The target is an ATP-cone domain-containing protein from a Candidatus Saccharibacteria bacterium.

Target sequence: MNEPHVLKRKTGQPEKFDALKLHSSIVAACLAVRAHDGEAHITAERVCRHVLDWLTTKSEVTSADIRRIAATHLSNYHSEAGYMYEHHSLMV

Starting nanobody, numbered sequentially along the chain like the target: DVQLVESGGGLVQPGGSLRLSCAASESIAGIPALAWYRQGPGEQRELVAVIFGETYTYYADSVKGRFTISRDNAKNMVYLLMSNLRPEDTAVYYCNRDPDGPWGQGTQVTVSS

Modelled complex:
Amino acid sequence: MNEPHVLKRKTGQPEKFDALKLHSSIVAACLAVRAHDGEAHITAERVCRHVLDWLTTKSEVTSADIRRIAATHLSNYHSEAGYMYEHHSLMV
Amino acid sequence: DVQLVESGGGLVQPGGSLRLSCAASESIAGIPALAWYRQGPGEQRELVAVIFGETYTYYADSVKGRFTISRDNAKNMVYLLMSNLRPEDTAVYYCNRDPDGPWGQGTQVTVSS
């Protein structure tokens, strides 16, 4: 099974991974640092690909693990957006 | 807001195929991600497939190799081609762009012998 089991950071309870939700959160981080809408969407697609590729190597991760990996890759494209994402000012 | 209306569901036998359609009220060309979800009896809604941009796709493990998501921006349509259907694929299927809602009525797929 290639899809990992995701656990909530706070409780350790399982939750389903939602790639659309991940993508949306990265777009929000990019827009928060005034990236152009088209640039935000392209960046989010690229970061999502990296996170999804990383996830294929994992059987179990936390939501914090996913956030950390996403923030790392996002910082490579937009350092300010990566900072915003890592510090969860855009959590939802 | 873009409204998304699902159709194409029905009753099929195990091993059968079905194509679901999702008609958008406005152009989808600018929508960066479109997805299909499903909710089975007594279950939580779960992600089935996403298309990011025009070509990058993601599938839940339970449907990989059997389902194909696509989009036709010229027709403002999103599709889910389902093959080799199993009883556990029985669910209401929803098309969506925003996981926080709103959700359409969905289209019922029932796989039964």

All structures and binding outcomes here are computed predictions, with no laboratory measurements behind them.

The first design, P32Q in CDR1, was predicted to be harmless, performing about as well as the starting nanobody. The binder's Pro32 had rested against target His23 and His41. Glutamine kept only the His41 contact, while binder Ala35 picked up one with target Leu20. The position apparently had room for a longer, polar side chain but gained nothing overall from it, so the starting sequence remained the baseline.

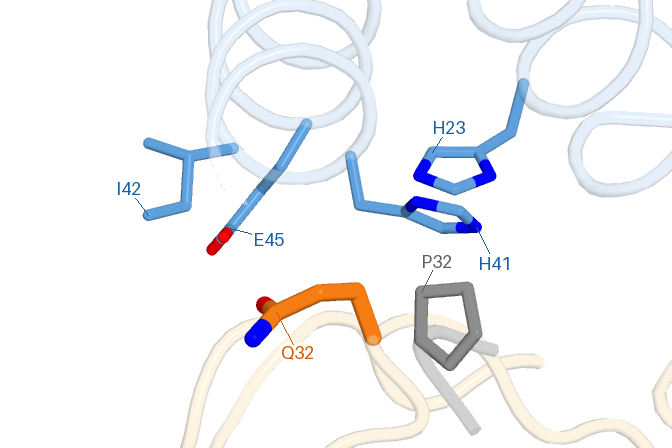
P32Q near target His23, His41 and Glu45, with the old side chain in gray, the new one in orange and target residues in blue. Each close-up shows one of several predicted models, with close polar atoms joined by dashes; the text goes by what most predictions agree on, which may be fewer bonds.

P99K, in CDR3, underperformed the baseline in silico. Binder Pro99 had lain against Leu20 and Lys21 on a target helix, and with lysine in its place the complex could not be modelled reliably. The edit removed a ring that stiffens the loop and probably brought a positive charge close to the target's Lys21, either of which could have been costly. Proline stayed.

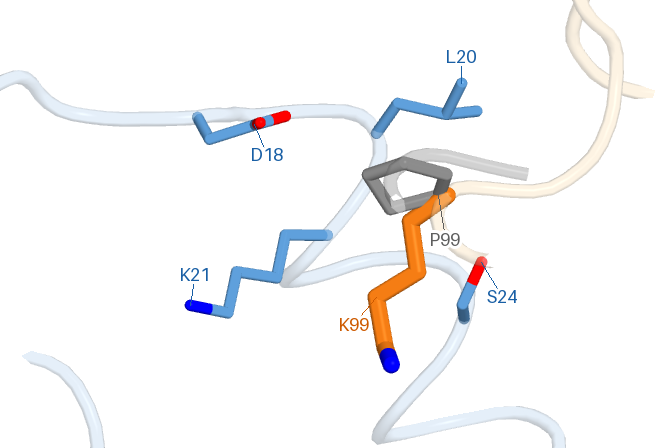
P99K beside target Leu20, Lys21 and Ser24.

Y56I, in CDR2, was predicted to be harmful. The binder's tyrosine had packed against target Arg49 and Leu52, whereas the isoleucine design had no well-defined binding mode. Isoleucine is shorter and branches at the beta carbon, right next to the backbone, so it may have lacked the reach or shape to cover that helical surface. The edit was dropped.

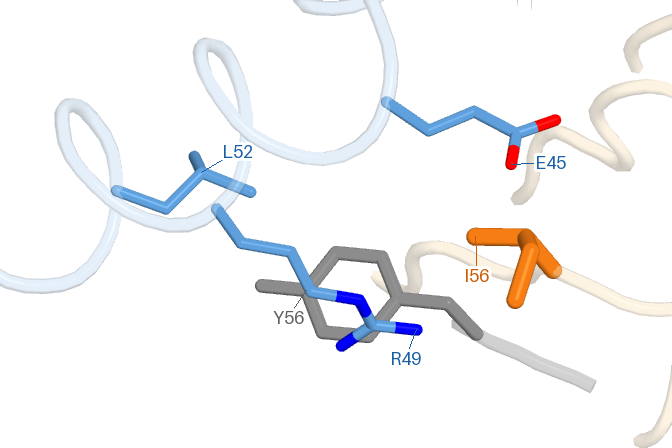
Y56I with target Glu45, Arg49 and Leu52.

The CDR2 pair F52W+Y56L outperformed the baseline in silico. Binder Phe52 had contacted target Ala19, His23 and Glu45. The larger tryptophan kept Ala19 and Glu45, extended to the target's Cys48 and Leu52, and formed a hydrogen bond with His23, something a phenylalanine side chain has no polar group to do. Binder Leu56 held on to target Arg49 but gave up target Leu52, and binder Pro32 lost touch with His23.

Tryptophan may have filled space that the smaller residue at position 56 left open, although the two contributions could not be separated. The pair did show that an aromatic ring at binder position 56 was not essential, and it became the new baseline.

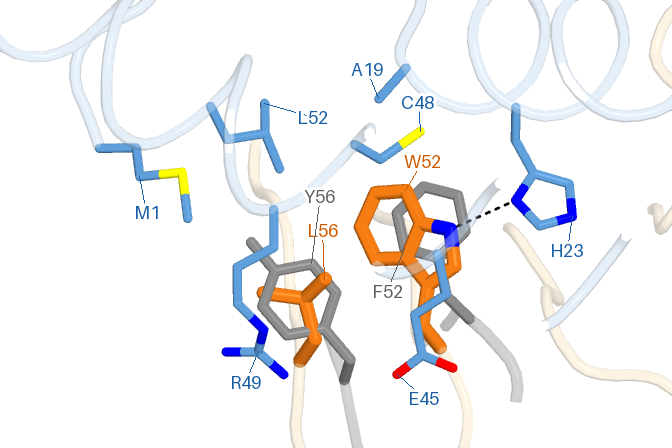
F52W+Y56L among target Ala19, His23, Glu45, Cys48, Arg49 and Leu52.

With W52N+T55V, also in CDR2, the design underperformed by a wide margin in silico. Binder Trp52 had spanned the target surface from Ala19 and His23 to Cys48 and Leu52, while Thr55 only grazed target Arg49. No dependable complex emerged after the change. A small, polar asparagine would plausibly leave much of that surface uncovered, but the loss of the threonine hydroxyl could also have mattered. Neither edit was kept.

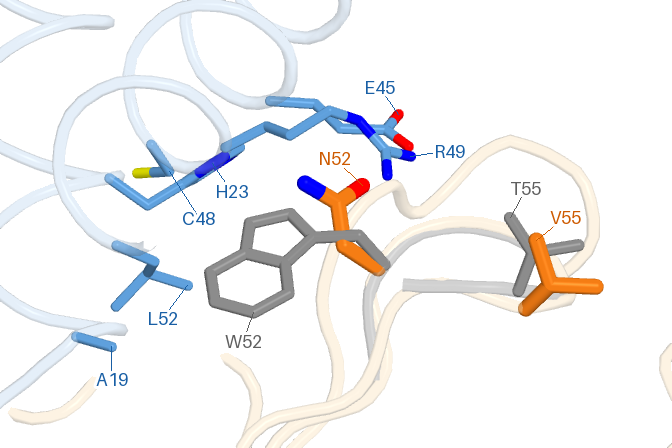
W52N+T55V, overlaid on the baseline pose, with target Ala19, His23, Glu45, Cys48, Arg49 and Leu52.

L56I+R97K, spanning CDR2 and CDR3, was predicted to be very harmful. In the baseline, binder Leu56 leaned on target Arg49 and binder Arg97 just brushed target Leu20; the edited nanobody could not be placed with confidence. Both substitutions look conservative, since one keeps the side chain's size and the other its charge. Isoleucine at position 56 had already fared poorly alone, which made its branching a reasonable suspect without clearing the lysine. The baseline was unchanged.

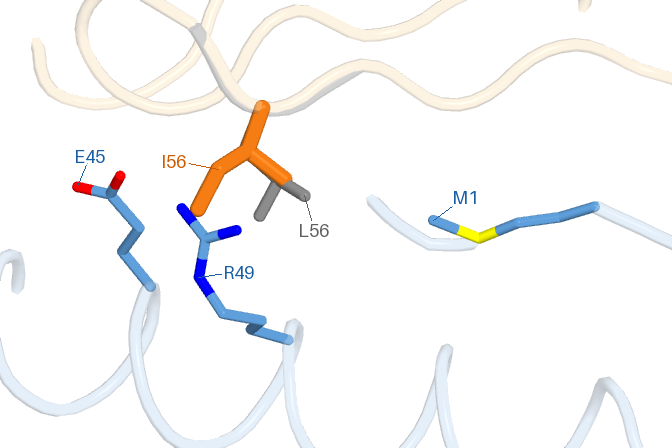
L56I, overlaid on the baseline pose, near target Glu45 and Arg49.

A large drop in silico also followed the CDR2 edits L56V+Y59W. Binder Tyr59 had made no consistent contact with the target, so the only steady contact directly at stake was that of Leu56 with target Arg49. The resulting binding mode was uncertain. Valine is beta-branched like isoleucine and smaller still, which fitted the emerging pattern at position 56, though a bulky tryptophan might have disturbed the nanobody itself. Both edits were discarded.

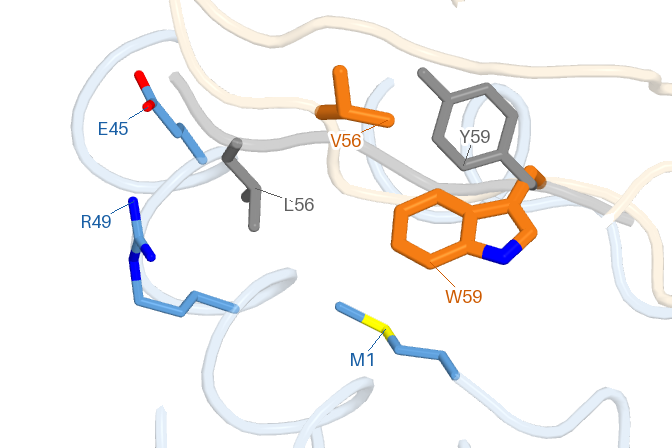
L56V+Y59W, overlaid on the baseline pose, with target Met1, Glu45 and Arg49.

N96M, at the base of CDR3, was predicted to be helpful. Binder Asn96 had made only glancing contact with target Leu20, and methionine made no steady contact with the target at all, so the interface did not explain the gain. Better packing within the nanobody, supporting the CDR3 loop, was one possibility. Met96 joined the baseline.

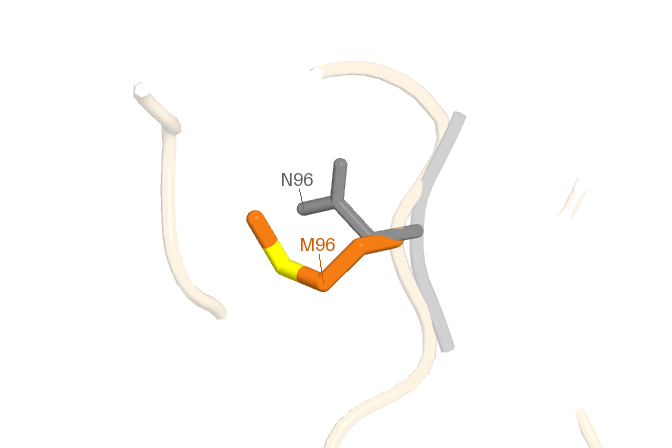
N96M, with no target residue near enough to be drawn.

Y58H, in CDR2, performed about level with the baseline in silico. Histidine preserved the tyrosine's packing against target Phe17, Ala19 and Leu52 and added a hydrogen bond to target Glu3. Meanwhile Asp61, in the binder's framework, lost its backbone hydrogen bond to that same glutamate. The smaller ring seemed able to cover the hydrophobic patch, and the polar gain and loss may have cancelled. Tyr58 was retained.

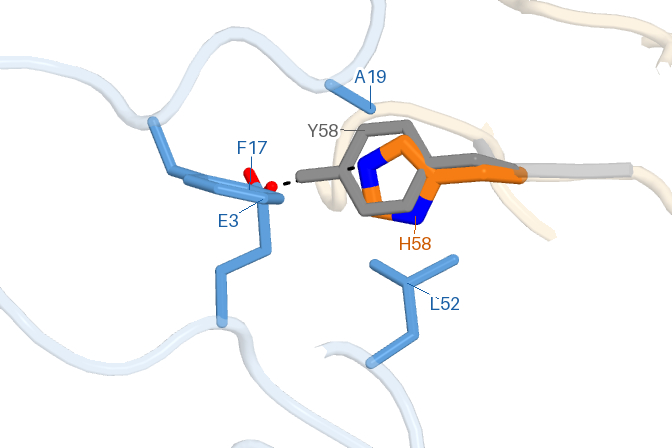
Y58H with target Glu3, Phe17, Ala19 and Leu52.

The CDR3 edit D98P was predicted to be strongly harmful. Binder Asp98 had been at the very edge of contact with target Leu20, yet replacing it left no reliable model of the complex. So slight a contact could hardly account for the result. Proline restricts the backbone and removes its amide hydrogen, and a second one directly before Pro99 may have bent the loop away from target Leu20 and Lys21. Aspartate stayed.

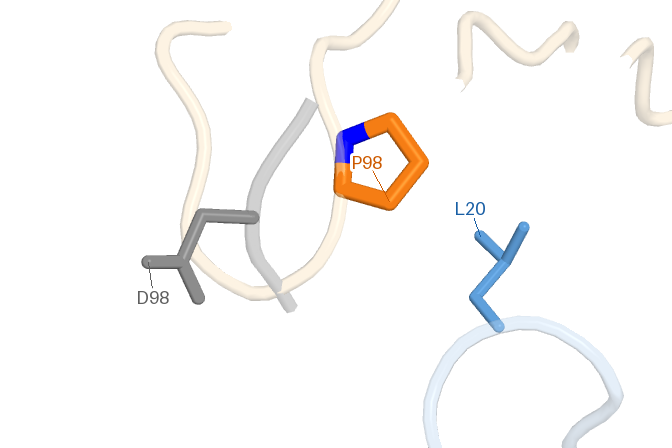
D98P near target Leu20.

P32G+L56R, in CDR1 and CDR2, heavily underperformed the baseline in silico. Binder Pro32 had been touching target His41 and binder Leu56 target Arg49, and the new design settled into no clear pose. An arginine facing Arg49 would be expected to meet charge repulsion, while glycine would remove a packing surface and loosen CDR1. Either could have been responsible, and the pair was set aside.

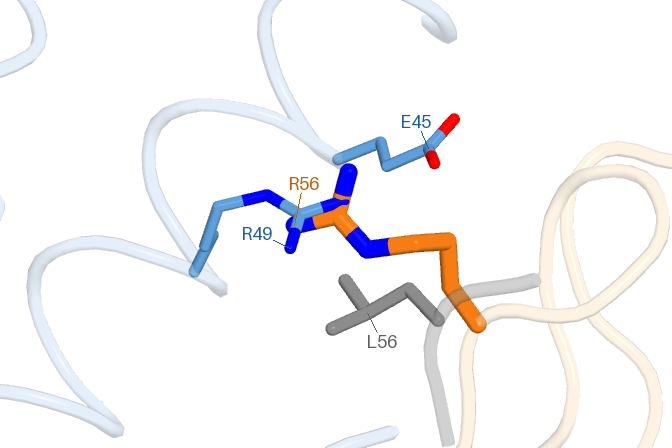
L56R, overlaid on the baseline pose, beside target Glu45 and Arg49.

The single CDR2 edit T55N outperformed the baseline in silico. Threonine had skimmed target Arg49, and asparagine lightly touched both Arg49 and Glu45. Next door, binder Leu56 gained packing against target Leu52, while binder Asp61 lost its packing against target Asn2. A polar amide suits a charged rim, and asparagine readily adopts turn conformations, so the benefit may have come from a loop that seated Leu56 better. Asn55 was carried into the baseline.

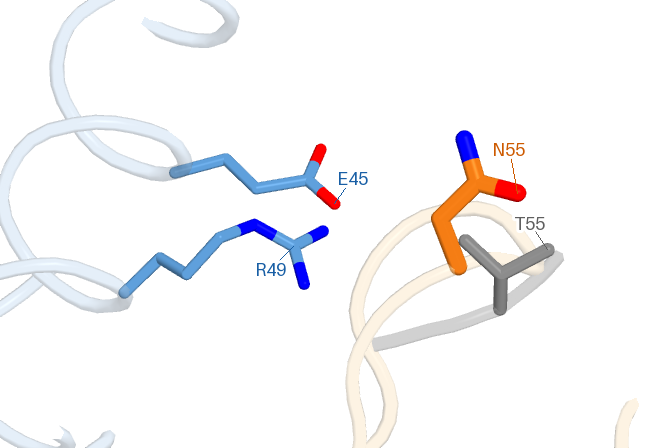
T55N near target Glu45 and Arg49.

W52I+R97Y, in CDR2 and CDR3, was predicted to be helpful. Binder Ile52 packed against target His23, Glu45 and Cys48, giving up the tryptophan's hydrogen bond and its contacts with target Ala19 and Leu52. Binder Tyr97, like the arginine before it, only grazed target Leu20. Around them, binder Pro32 regained His23, Ala35 met Leu20, and Val50 took over from Leu47 in contacting the target's Ala19.

A smaller hydrophobic residue at binder position 52 may have let its neighbours settle closer, though removing the charge at 97 could also have contributed. The tryptophan's hydrogen bond was evidently dispensable in this combination. Both edits entered the baseline.

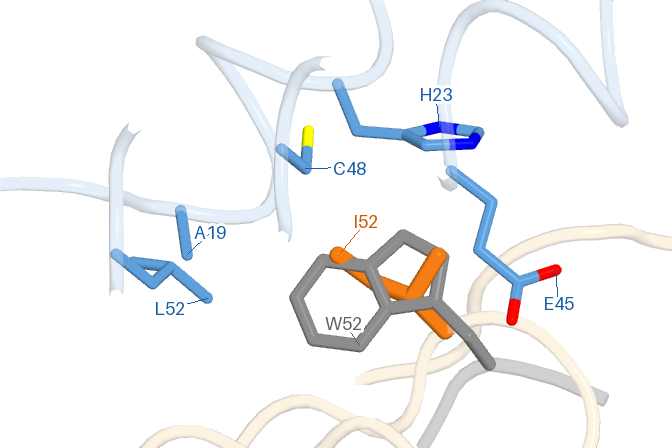
W52I among target Ala19, His23, Glu45, Cys48 and Leu52.

Y58H, tried on this updated baseline, was again predicted to be harmless but no improvement. The binder's histidine kept the tyrosine's contacts with target Phe17 and Leu52, lost Ala19, and packed against Glu3 without the earlier hydrogen bond. Binder Val50 also lost contact with Ala19. Either ring appeared acceptable in both backgrounds, and tyrosine remained.

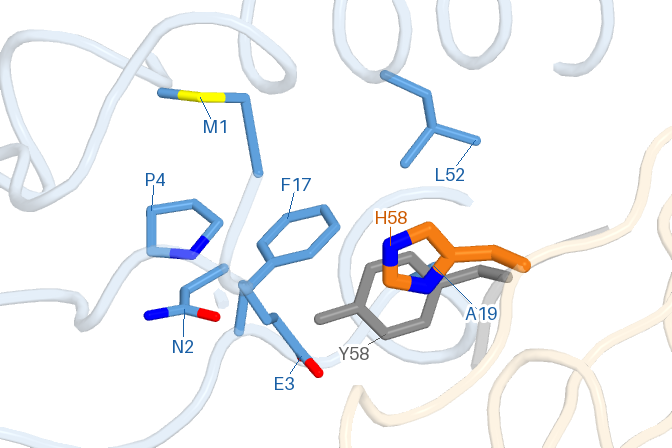
Y58H with target Glu3, Phe17, Ala19 and Leu52.

A33Y+T57F, in CDR1 and CDR2, underperformed severely in silico. Binder Ala33 had sat against target His23, and binder Thr57 had only just reached target Leu52. With aromatic rings at both positions, no trustworthy pose was found. A site where a methyl group already meets the target may have no room for tyrosine, although the phenylalanine could have played a part. Neither was adopted.

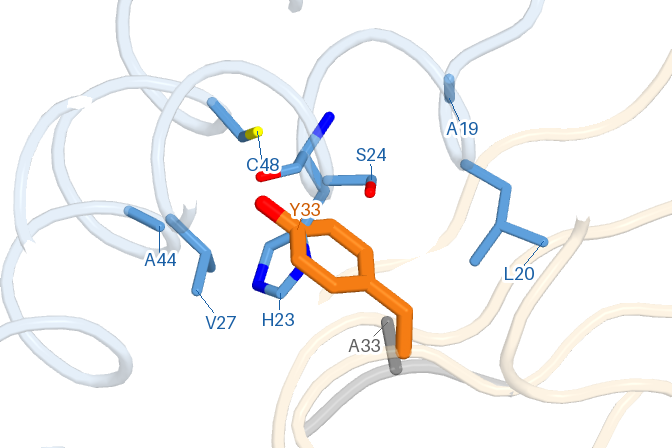
A33Y, overlaid on the baseline pose, with target Ala19, Leu20, His23 and Ser24.

The CDR1 pair P32T+A35L was predicted to do substantial harm. Binder Pro32 had packed against target His23 and His41, and Ala35 against target Leu20; after the edits, the nanobody's placement was unresolved. Glutamine had earlier been tolerated at position 32, so crowding by leucine at 35 was a plausible cause, but threonine was never tested alone. The baseline stood.

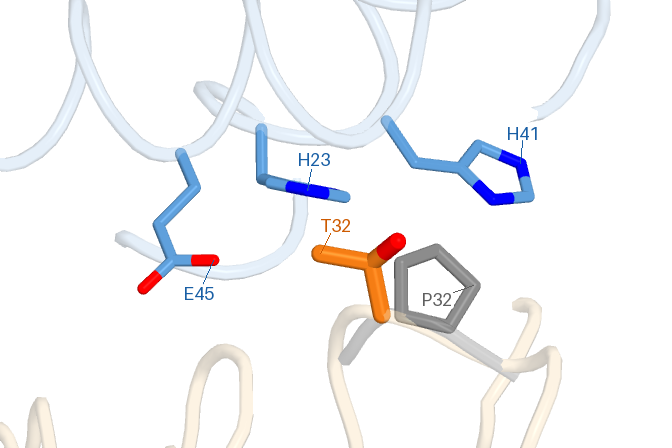
P32T, overlaid on the baseline pose, near target His23, His41 and Glu45.

The best design overall was the one reached with W52I+R97Y, which differed from the starting nanobody by F52I+T55N+Y56L+N96M+R97Y. It far outperformed the start in silico, although its interface was modelled with only moderate confidence.

Final sequence: DVQLVESGGGLVQPGGSLRLSCAASESIAGIPALAWYRQGPGEQRELVAVIIGENLTYYADSVKGRFTISRDNAKNMVYLLMSNLRPEDTAVYYCMYDPDGPWGQGTQVTVSS

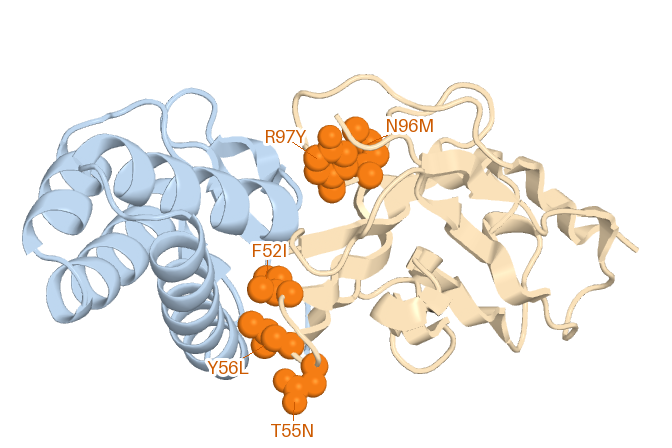
The final complex, with the target in pale blue, the binder in pale orange and the side chains that differ from the start as orange spheres.

For this target, the predictions favored close, largely hydrophobic packing on the helical surface around Ala19, Leu20, His23, Cys48 and Leu52. In the binder's CDR2, that meant a sizeable hydrophobic residue at 52, with isoleucine in the best combination, leucine at 56 against target Cys48, Arg49 and Leu52, and tyrosine or histidine at 58 over target Phe17. Compact binder residues covered the rest: Pro32 and Ala33 at target His23, and Ala35, Val50 and Pro99 at target Leu20. Binder Asn55 and Met96 were each predicted to help despite little or no direct contact.

The binder's framework supplied polar contacts that were never edited, so their importance remained untested: Tyr37 hydrogen-bonded to target Asp18, Glu46 formed a salt bridge with target Lys16, and Asp61 made backbone hydrogen bonds with target Glu3 despite their like charges.

Among single edits to the binder, the predictions argued against isoleucine at 56, proline at 98 and lysine at 99. Less certainly, because the evidence came from paired edits, they disfavored valine or arginine at 56, a small polar residue at 52, and added bulk at 33 or 35.